# Varying a minibinder against protein ninH

The target was protein ninH from Acinetobacter.

Target sequence: MTTLFPAEFFDANKGTAYQTALAQFEKPLLKATMIKCHGNQTKAAEILGLNRGTLRKKLDMYGMLNNRGGW

Starting binder: SLADEVASLFELAGKDPKRAVAYLHRGYRLFVMYMLESPSGSTRKQARRDSERLLRVFRRASKKVGKKDPEMRKAAKKIARNMSSMIDQAFSQ

The predicted pose of the binder on its target:
């Protein structure tokens, strides 16, 4: 069975392949939602279907969260 | 199939404005999983057709989601380009 991705992709992203690929889609969506909500993390989490803690972790992981919880 | 589940989530996003963004987000996670795992029982040609179908369903649903939301429209265009690139990367020689 042939994989959907070249072998180089798995080698370069081994152990983080899901997170690396997910970031390409998640970052634009999170940014647009935070802008829509004027930085209100609670409202953005509700719109995304996430709890607030999960959203904060994603924002932090993507460099969208400053030290004071802003976007 | 996993492809059908992704399509259903994207279609729900087009039907339910209040939950549209949540459905798109959940559908993206499953789309990424679908693209990273070899489709079992599918030919390479069929897997490419299914992937391209998912992109079409996403575009249709996101057009509705972004109708009055310029930032969401901008995000949807970027996501669609990334989906197209991922499909091309997966099925290039």
């Amino acid at each position: 069975m042939t994989t959907l991705f070249p072998a180089e992709f798995f080698d370069a992203n081994k152990g983080t392949a899901y997170q690396t690929a997910l970031a390409q889609f998640e970052k634009p969506l999170l940014k647009a939602t935070m802008i829509k909500c004027h930085g209100n993390q609670t409202k953005a989490a509700e719109i995304l279907g996430l709890n607030r803690g999960t959203l904060r972790k994603k924002l932090d992981m993507y460099g969208m969260l400053n030290n004071r919880g802003g976007w | 199939s996993l492809a059908d589940e992704v399509a259903s989530l994207f279609e729900l996003a087009g039907k339910d404005p209040k939950r549209a963004v949540a459905y798109l987000h959940r559908g993206y996670r499953l789309f990424v999983m679908y693209m990273l795992e070899s489709p079992s029982g599918s030919t390479r040609k069929q897997a490419r057709r299914d992937s391209e179908r998912l992109l079409r369903v996403f575009r249709r649903a996101s057009k509705k989601v972004g109708k009055k939301d310029p930032e969401m429209r901008k995000a949807a265009k970027k996501i669609a380009r990334n989906m197209s690139s991922m499909i091309d990367q997966a099925f290039s020689q």

All structures and outcomes here are model predictions, and none has been tested experimentally.

## 1. A22G

The way I see it, A22G was a predicted loss for binding. In binder helix 2, A22 had rested against target L48 and made a backbone hydrogen bond with target I47, whereas glycine only grazed them. Losing the methyl group and loosening the helix probably unsettled this contact. The starting design remained the incumbent.

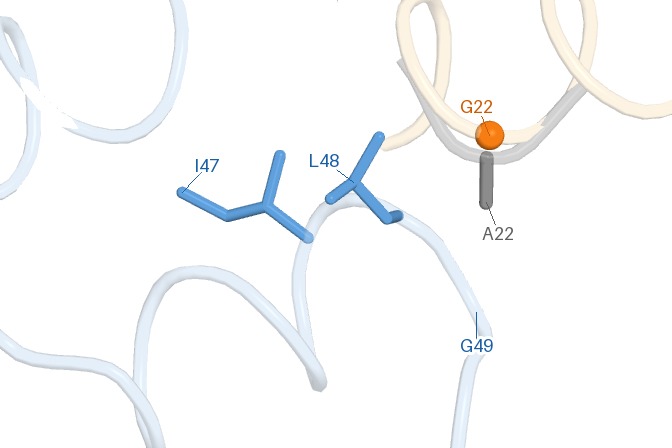
A22G beside target I47, L48 and G49, with the old side chain in gray, the new in orange and target residues in blue. In every panel, a dashed line is a polar contact in that particular model; the text goes by what most predictions agree on, which may be fewer bonds.

## 2. K78E

A change was made to the binder: K78E. The predicted outcome for binding was an improvement. This helix 4 position lay against target P28 before and after, while binder Y28 gained a contact with target L22. The charge reversal may have helped, though the contacts offered no clear explanation. This mutant became the incumbent.

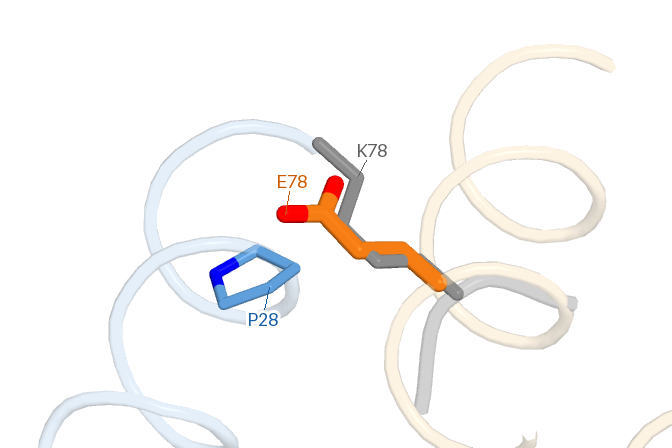
K78E beside target P28.

## 3. S38G

Mutant S38G preserved predicted binding. In a binder loop, serine had merely brushed target T2 and T3, and glycine brushed target L4, so there was apparently little to lose. The incumbent stayed.

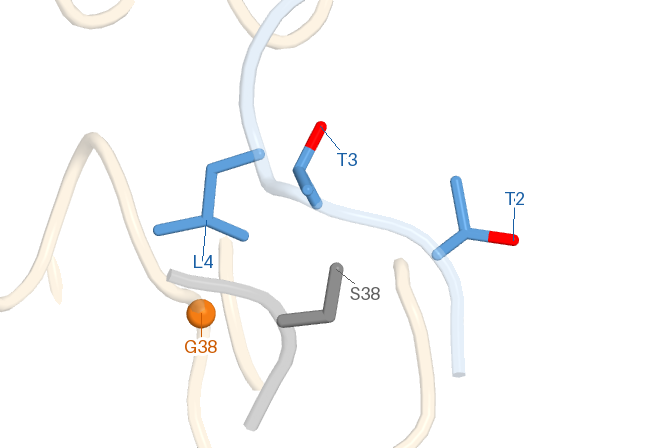
S38G with target T2, T3 and L4.

## 4. I79Y

As I read it, I79Y was a large loss for predicted binding. In binder helix 4, I79 had nestled against target F25 and P28. The mutant could not be placed reliably, leaving its contacts unknown, but a bulky ring with a hydroxyl plausibly suited this nonpolar site poorly. I79 was retained.

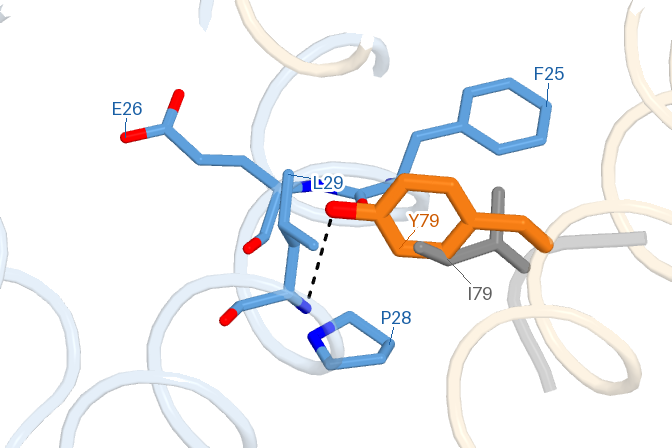
I79Y with target F25, E26, P28 and L29.

## 5. S38M

The binder received S38M, and the computed outcome was no change in binding. Methionine reached from the loop to target L4, where serine had only skimmed target T2 and T3. Meanwhile, binder A22 and H25 lost packing against target L48 and E26, respectively, perhaps offsetting any benefit. The substitution was dropped.

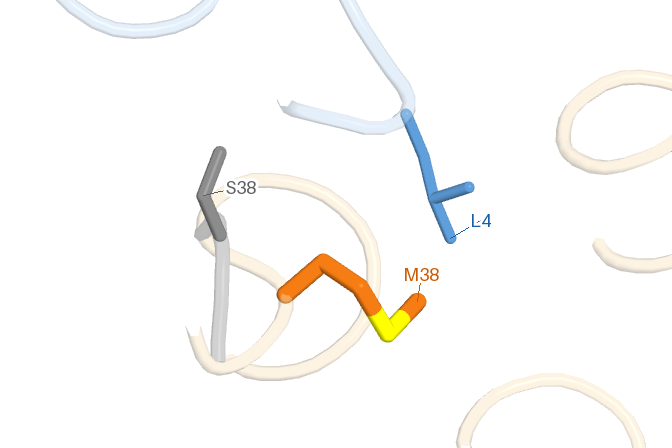
S38M near target L4, with the old binder laid onto the new pose.

## 6. A90V

In mutant A90V, modelled binding held steady. Alanine in binder helix 4 had made only glancing contact with target L4, and the larger valine found no lasting partner, suggesting a peripheral position. The incumbent stood.

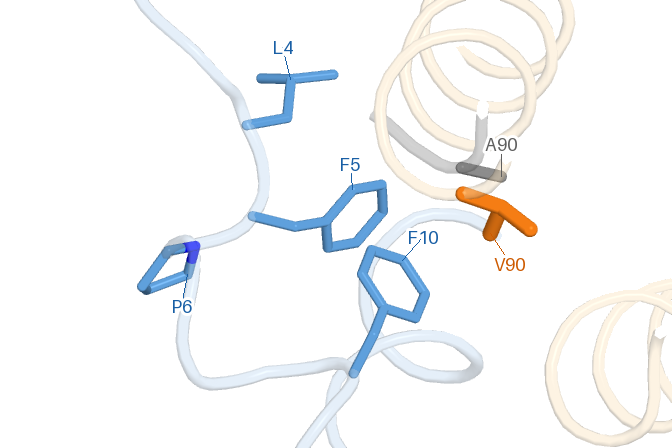
A90V with target L4, F5, P6 and F10.

## 7. S38N

To my eye, S38N was a non-event for predicted binding. The loop traded faint contacts with target T2 and T3 for equally faint ones with T3 and L4. Binder H25 lost its packing against target E26 without evident cost. Serine stayed.

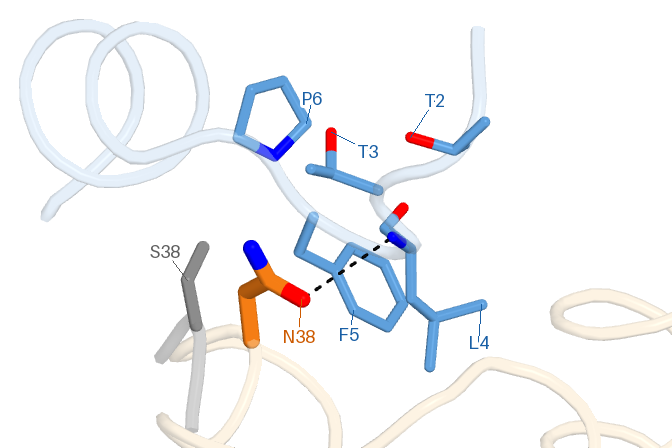
S38N alongside target T2 through P6.

## 8. H25K and D69W

Two changes were made to the binder: H25K and D69W. The predicted outcome was stronger binding. In helix 2, H25 had hydrogen-bonded to target E26 and touched target L29 and L50; in a shifted pose, lysine lay against target F25. In a binder loop, D69 had formed a salt bridge with target K36, whereas tryptophan covered target A32, T33 and K36 and hydrogen-bonded to the A32 backbone.

Binder Y28 also gained a hydrogen bond to the backbone of target A21, while binder A22 released target I47 and L48. The broad indole ring may have buried more surface than aspartate, but neither substitution was tried alone. Both entered the incumbent.

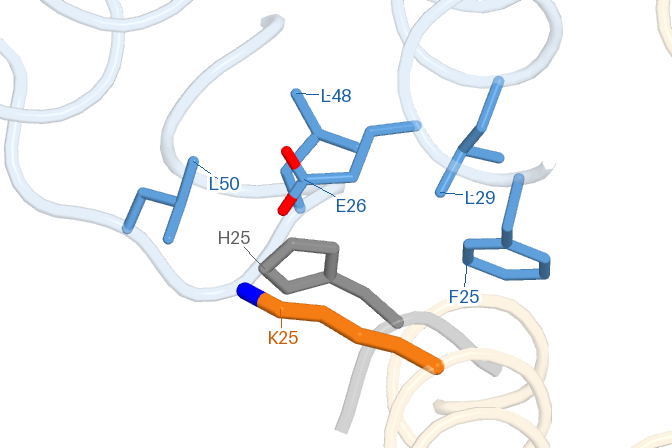
H25K with target F25, E26, L29, L48 and L50.

## 9. M33K

Mutant M33K left expected binding about the same. Methionine in binder helix 2 had touched target F10; lysine made no persistent contact, while binder M35 picked up target F5. One nonpolar contact may have replaced another. The incumbent kept M33.

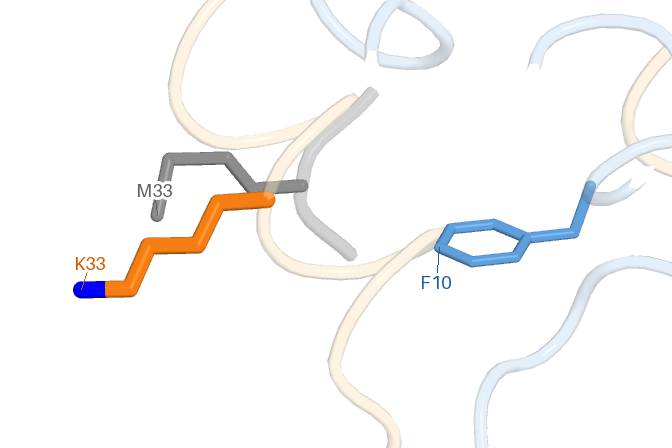
M33K near target F10.

## 10. V32P and I79R

In my view, V32P with I79R was a severe loss for modelled binding. Binder V32 had sat against target Y18 and A21, and binder I79 against target F25 and P28. The mutant took a different pose, with proline against target M64 and N66, and arginine hydrogen-bonded to target N67 and leaning on W71. Proline could have distorted helix 2, and arginine brought charge to a nonpolar face of helix 4, but their effects could not be separated. Both were discarded.

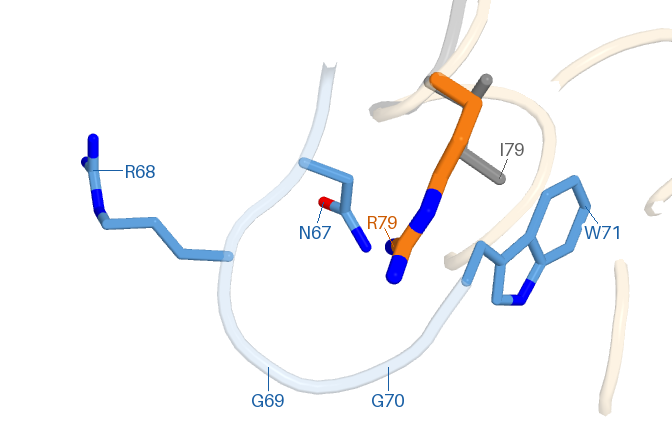
I79R with target N67 through W71, the old binder superimposed on the new pose.

## 11. Q93N

The substitution Q93N was made, with no change in predicted binding. Neither amide at the binder's C-terminus engaged the target steadily, which probably explained why length mattered little. Binder L36 lost target F9 without apparent penalty. The incumbent remained.

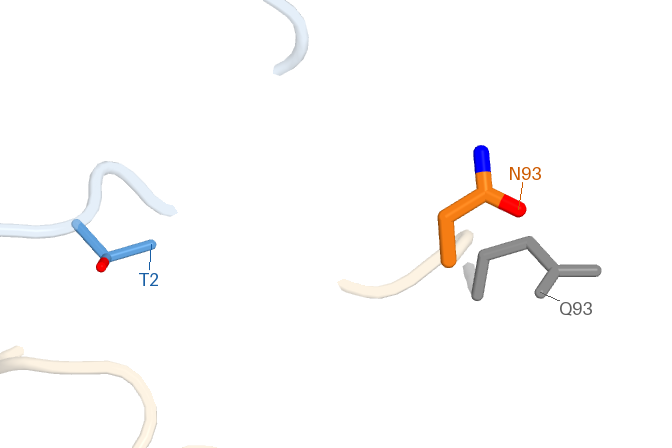
Q93N with target T2.

## 12. I79H

In mutant I79H, predicted binding was greatly diminished. Like isoleucine, histidine met target F25 and P28, and it added a hydrogen bond to the F25 backbone. However, the pose shifted: binder L24 and K25 left target F25, and binder Y28 lost its bond to target A21. A polar ring seemed a poor replacement for a branched aliphatic chain in this part of helix 4, so I79 stayed.

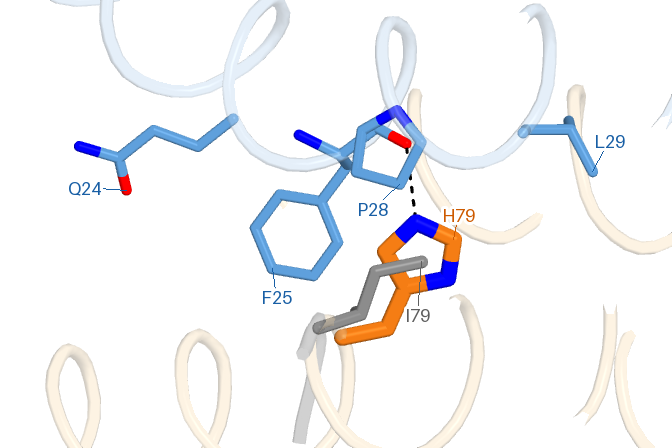
I79H with target Q24, F25, P28 and L29.

## 13. A90S

As I see it, A90S made no real difference to computed binding. Neither alanine nor serine held a stable target contact from this end of helix 4, consistent with the tolerance for valine. Binder L36 again lost target F9. The mutant was set aside.

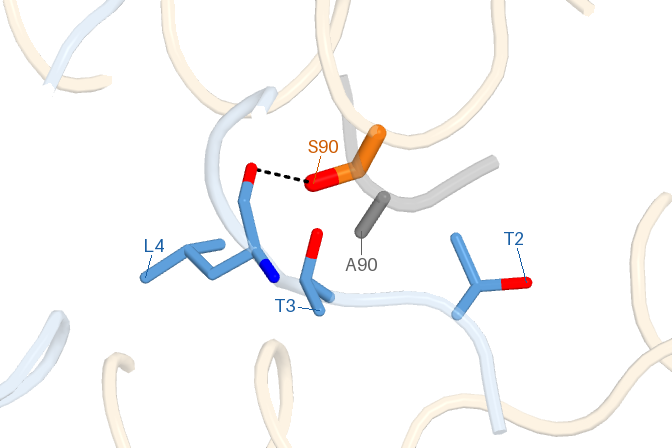
A90S with target T2, T3 and L4.

## 14. S38Q and N82Q

The binder took two substitutions, S38Q and N82Q, and the predicted outcome was a steep decline in binding. Loop position 38 went from no stable contact to grazing target T2. In helix 4, Q82 kept asparagine's packing against target Q24 and the hydrogen bond to its backbone. Elsewhere, binder L36 lost target F9, and binder M86 lost target A21.

These contacts hardly explained so large a drop. The earlier tolerance at position 38 cast suspicion on the longer side chain at 82, though no mutant isolated it. Neither substitution was kept.

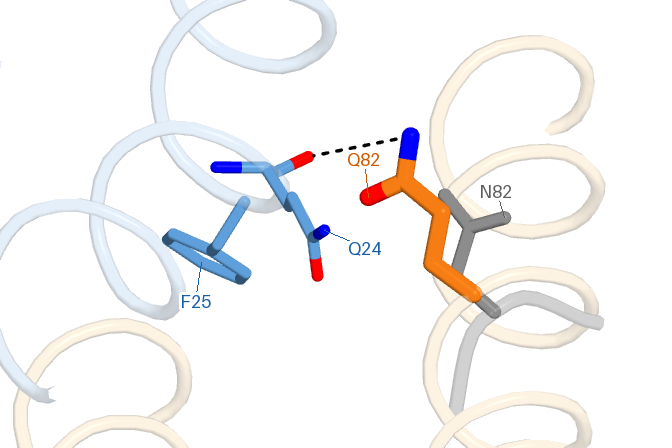
N82Q beside target Q24 and F25.

## 15. F58L and Q89M

The mutant carrying F58L and Q89M had diminished predicted binding. Position 58, in binder helix 3, had no regular target partner either way. In helix 4, Q89 had touched target L4, whereas methionine spread over target T3, F5, P6 and A7.

The pose shifted: binder L24 and Y28 gained target L29, but binder L24 and K25 lost target F25, and Y28 lost its bond to target A21. Methionine may have drawn the binder out of position, or leucine may have altered its internal packing. The incumbent stood.

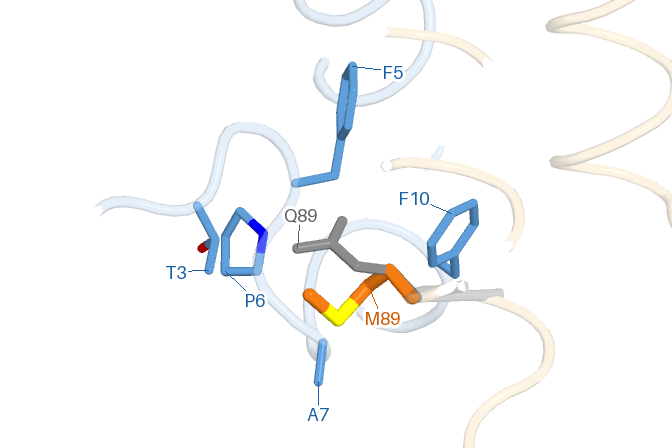
Q89M with target T3, F5, P6, A7 and F10, the old binder overlaid on the new pose.

## 16. Y28L

The way I see it, Y28L was a predicted gain for binding. Tyrosine in binder helix 2 had contacted target A21 and F25 and hydrogen-bonded to the A21 backbone; leucine kept only F25. As the pose shifted, binder K25 moved from target F25 to L48 and L50, binder F31 replaced L24 against target F25, and binder V21 lost target L29. The smaller side chain perhaps let the helices settle together more comfortably, outweighing the lost bond. Y28L was carried forward.

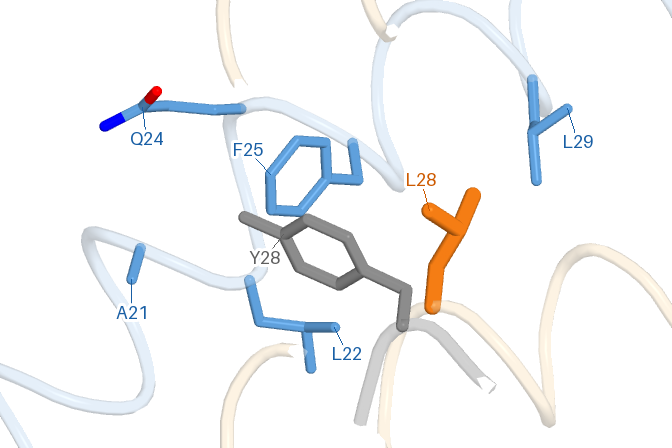
Y28L with target A21, L22, Q24, F25 and L29.

## What the predictions favored

The best design combined H25K, Y28L, D69W and K78E. It was predicted to bind far better than the start, with a confidently modelled interface.

Final binder: SLADEVASLFELAGKDPKRAVAYLKRGLRLFVMYMLESPSGSTRKQARRDSERLLRVFRRASKKVGKKWPEMRKAAKEIARNMSSMIDQAFSQ

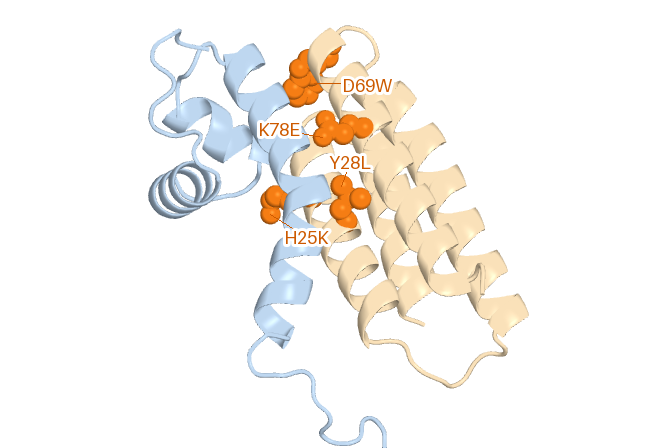
The whole final complex, with the target pale blue, the binder pale orange and side chains that differ from the start as orange spheres.

The predictions favored a nonpolar cradle around target F25, built from binder L28, F31, V32, I79, M83 and M86. Leucine was preferred to tyrosine at 28, and isoleucine to either ring tried at 79. Alongside, binder N82 hydrogen-bonded to the backbone of target Q24.

Around that center, the model preferred lysine at 25 and tryptophan at 69 as a pair, ultimately against target L29, L48 and L50, and target A32 and K36, respectively. It also favored alanine over glycine at 22 and glutamate over lysine at 78. Binder R29, M33 and L36 covered target Y18, and binder E37 formed a salt bridge with target K14.

Single substitutions at binder positions 33, 38, 90 and 93 offered little. The predictions argued against glycine at 22, polar rings at 79, and the pairs V32P with I79R, S38Q with N82Q, and F58L with Q89M. Overall, they appeared to value a close nonpolar fit around target F25 above an extra hydrogen bond.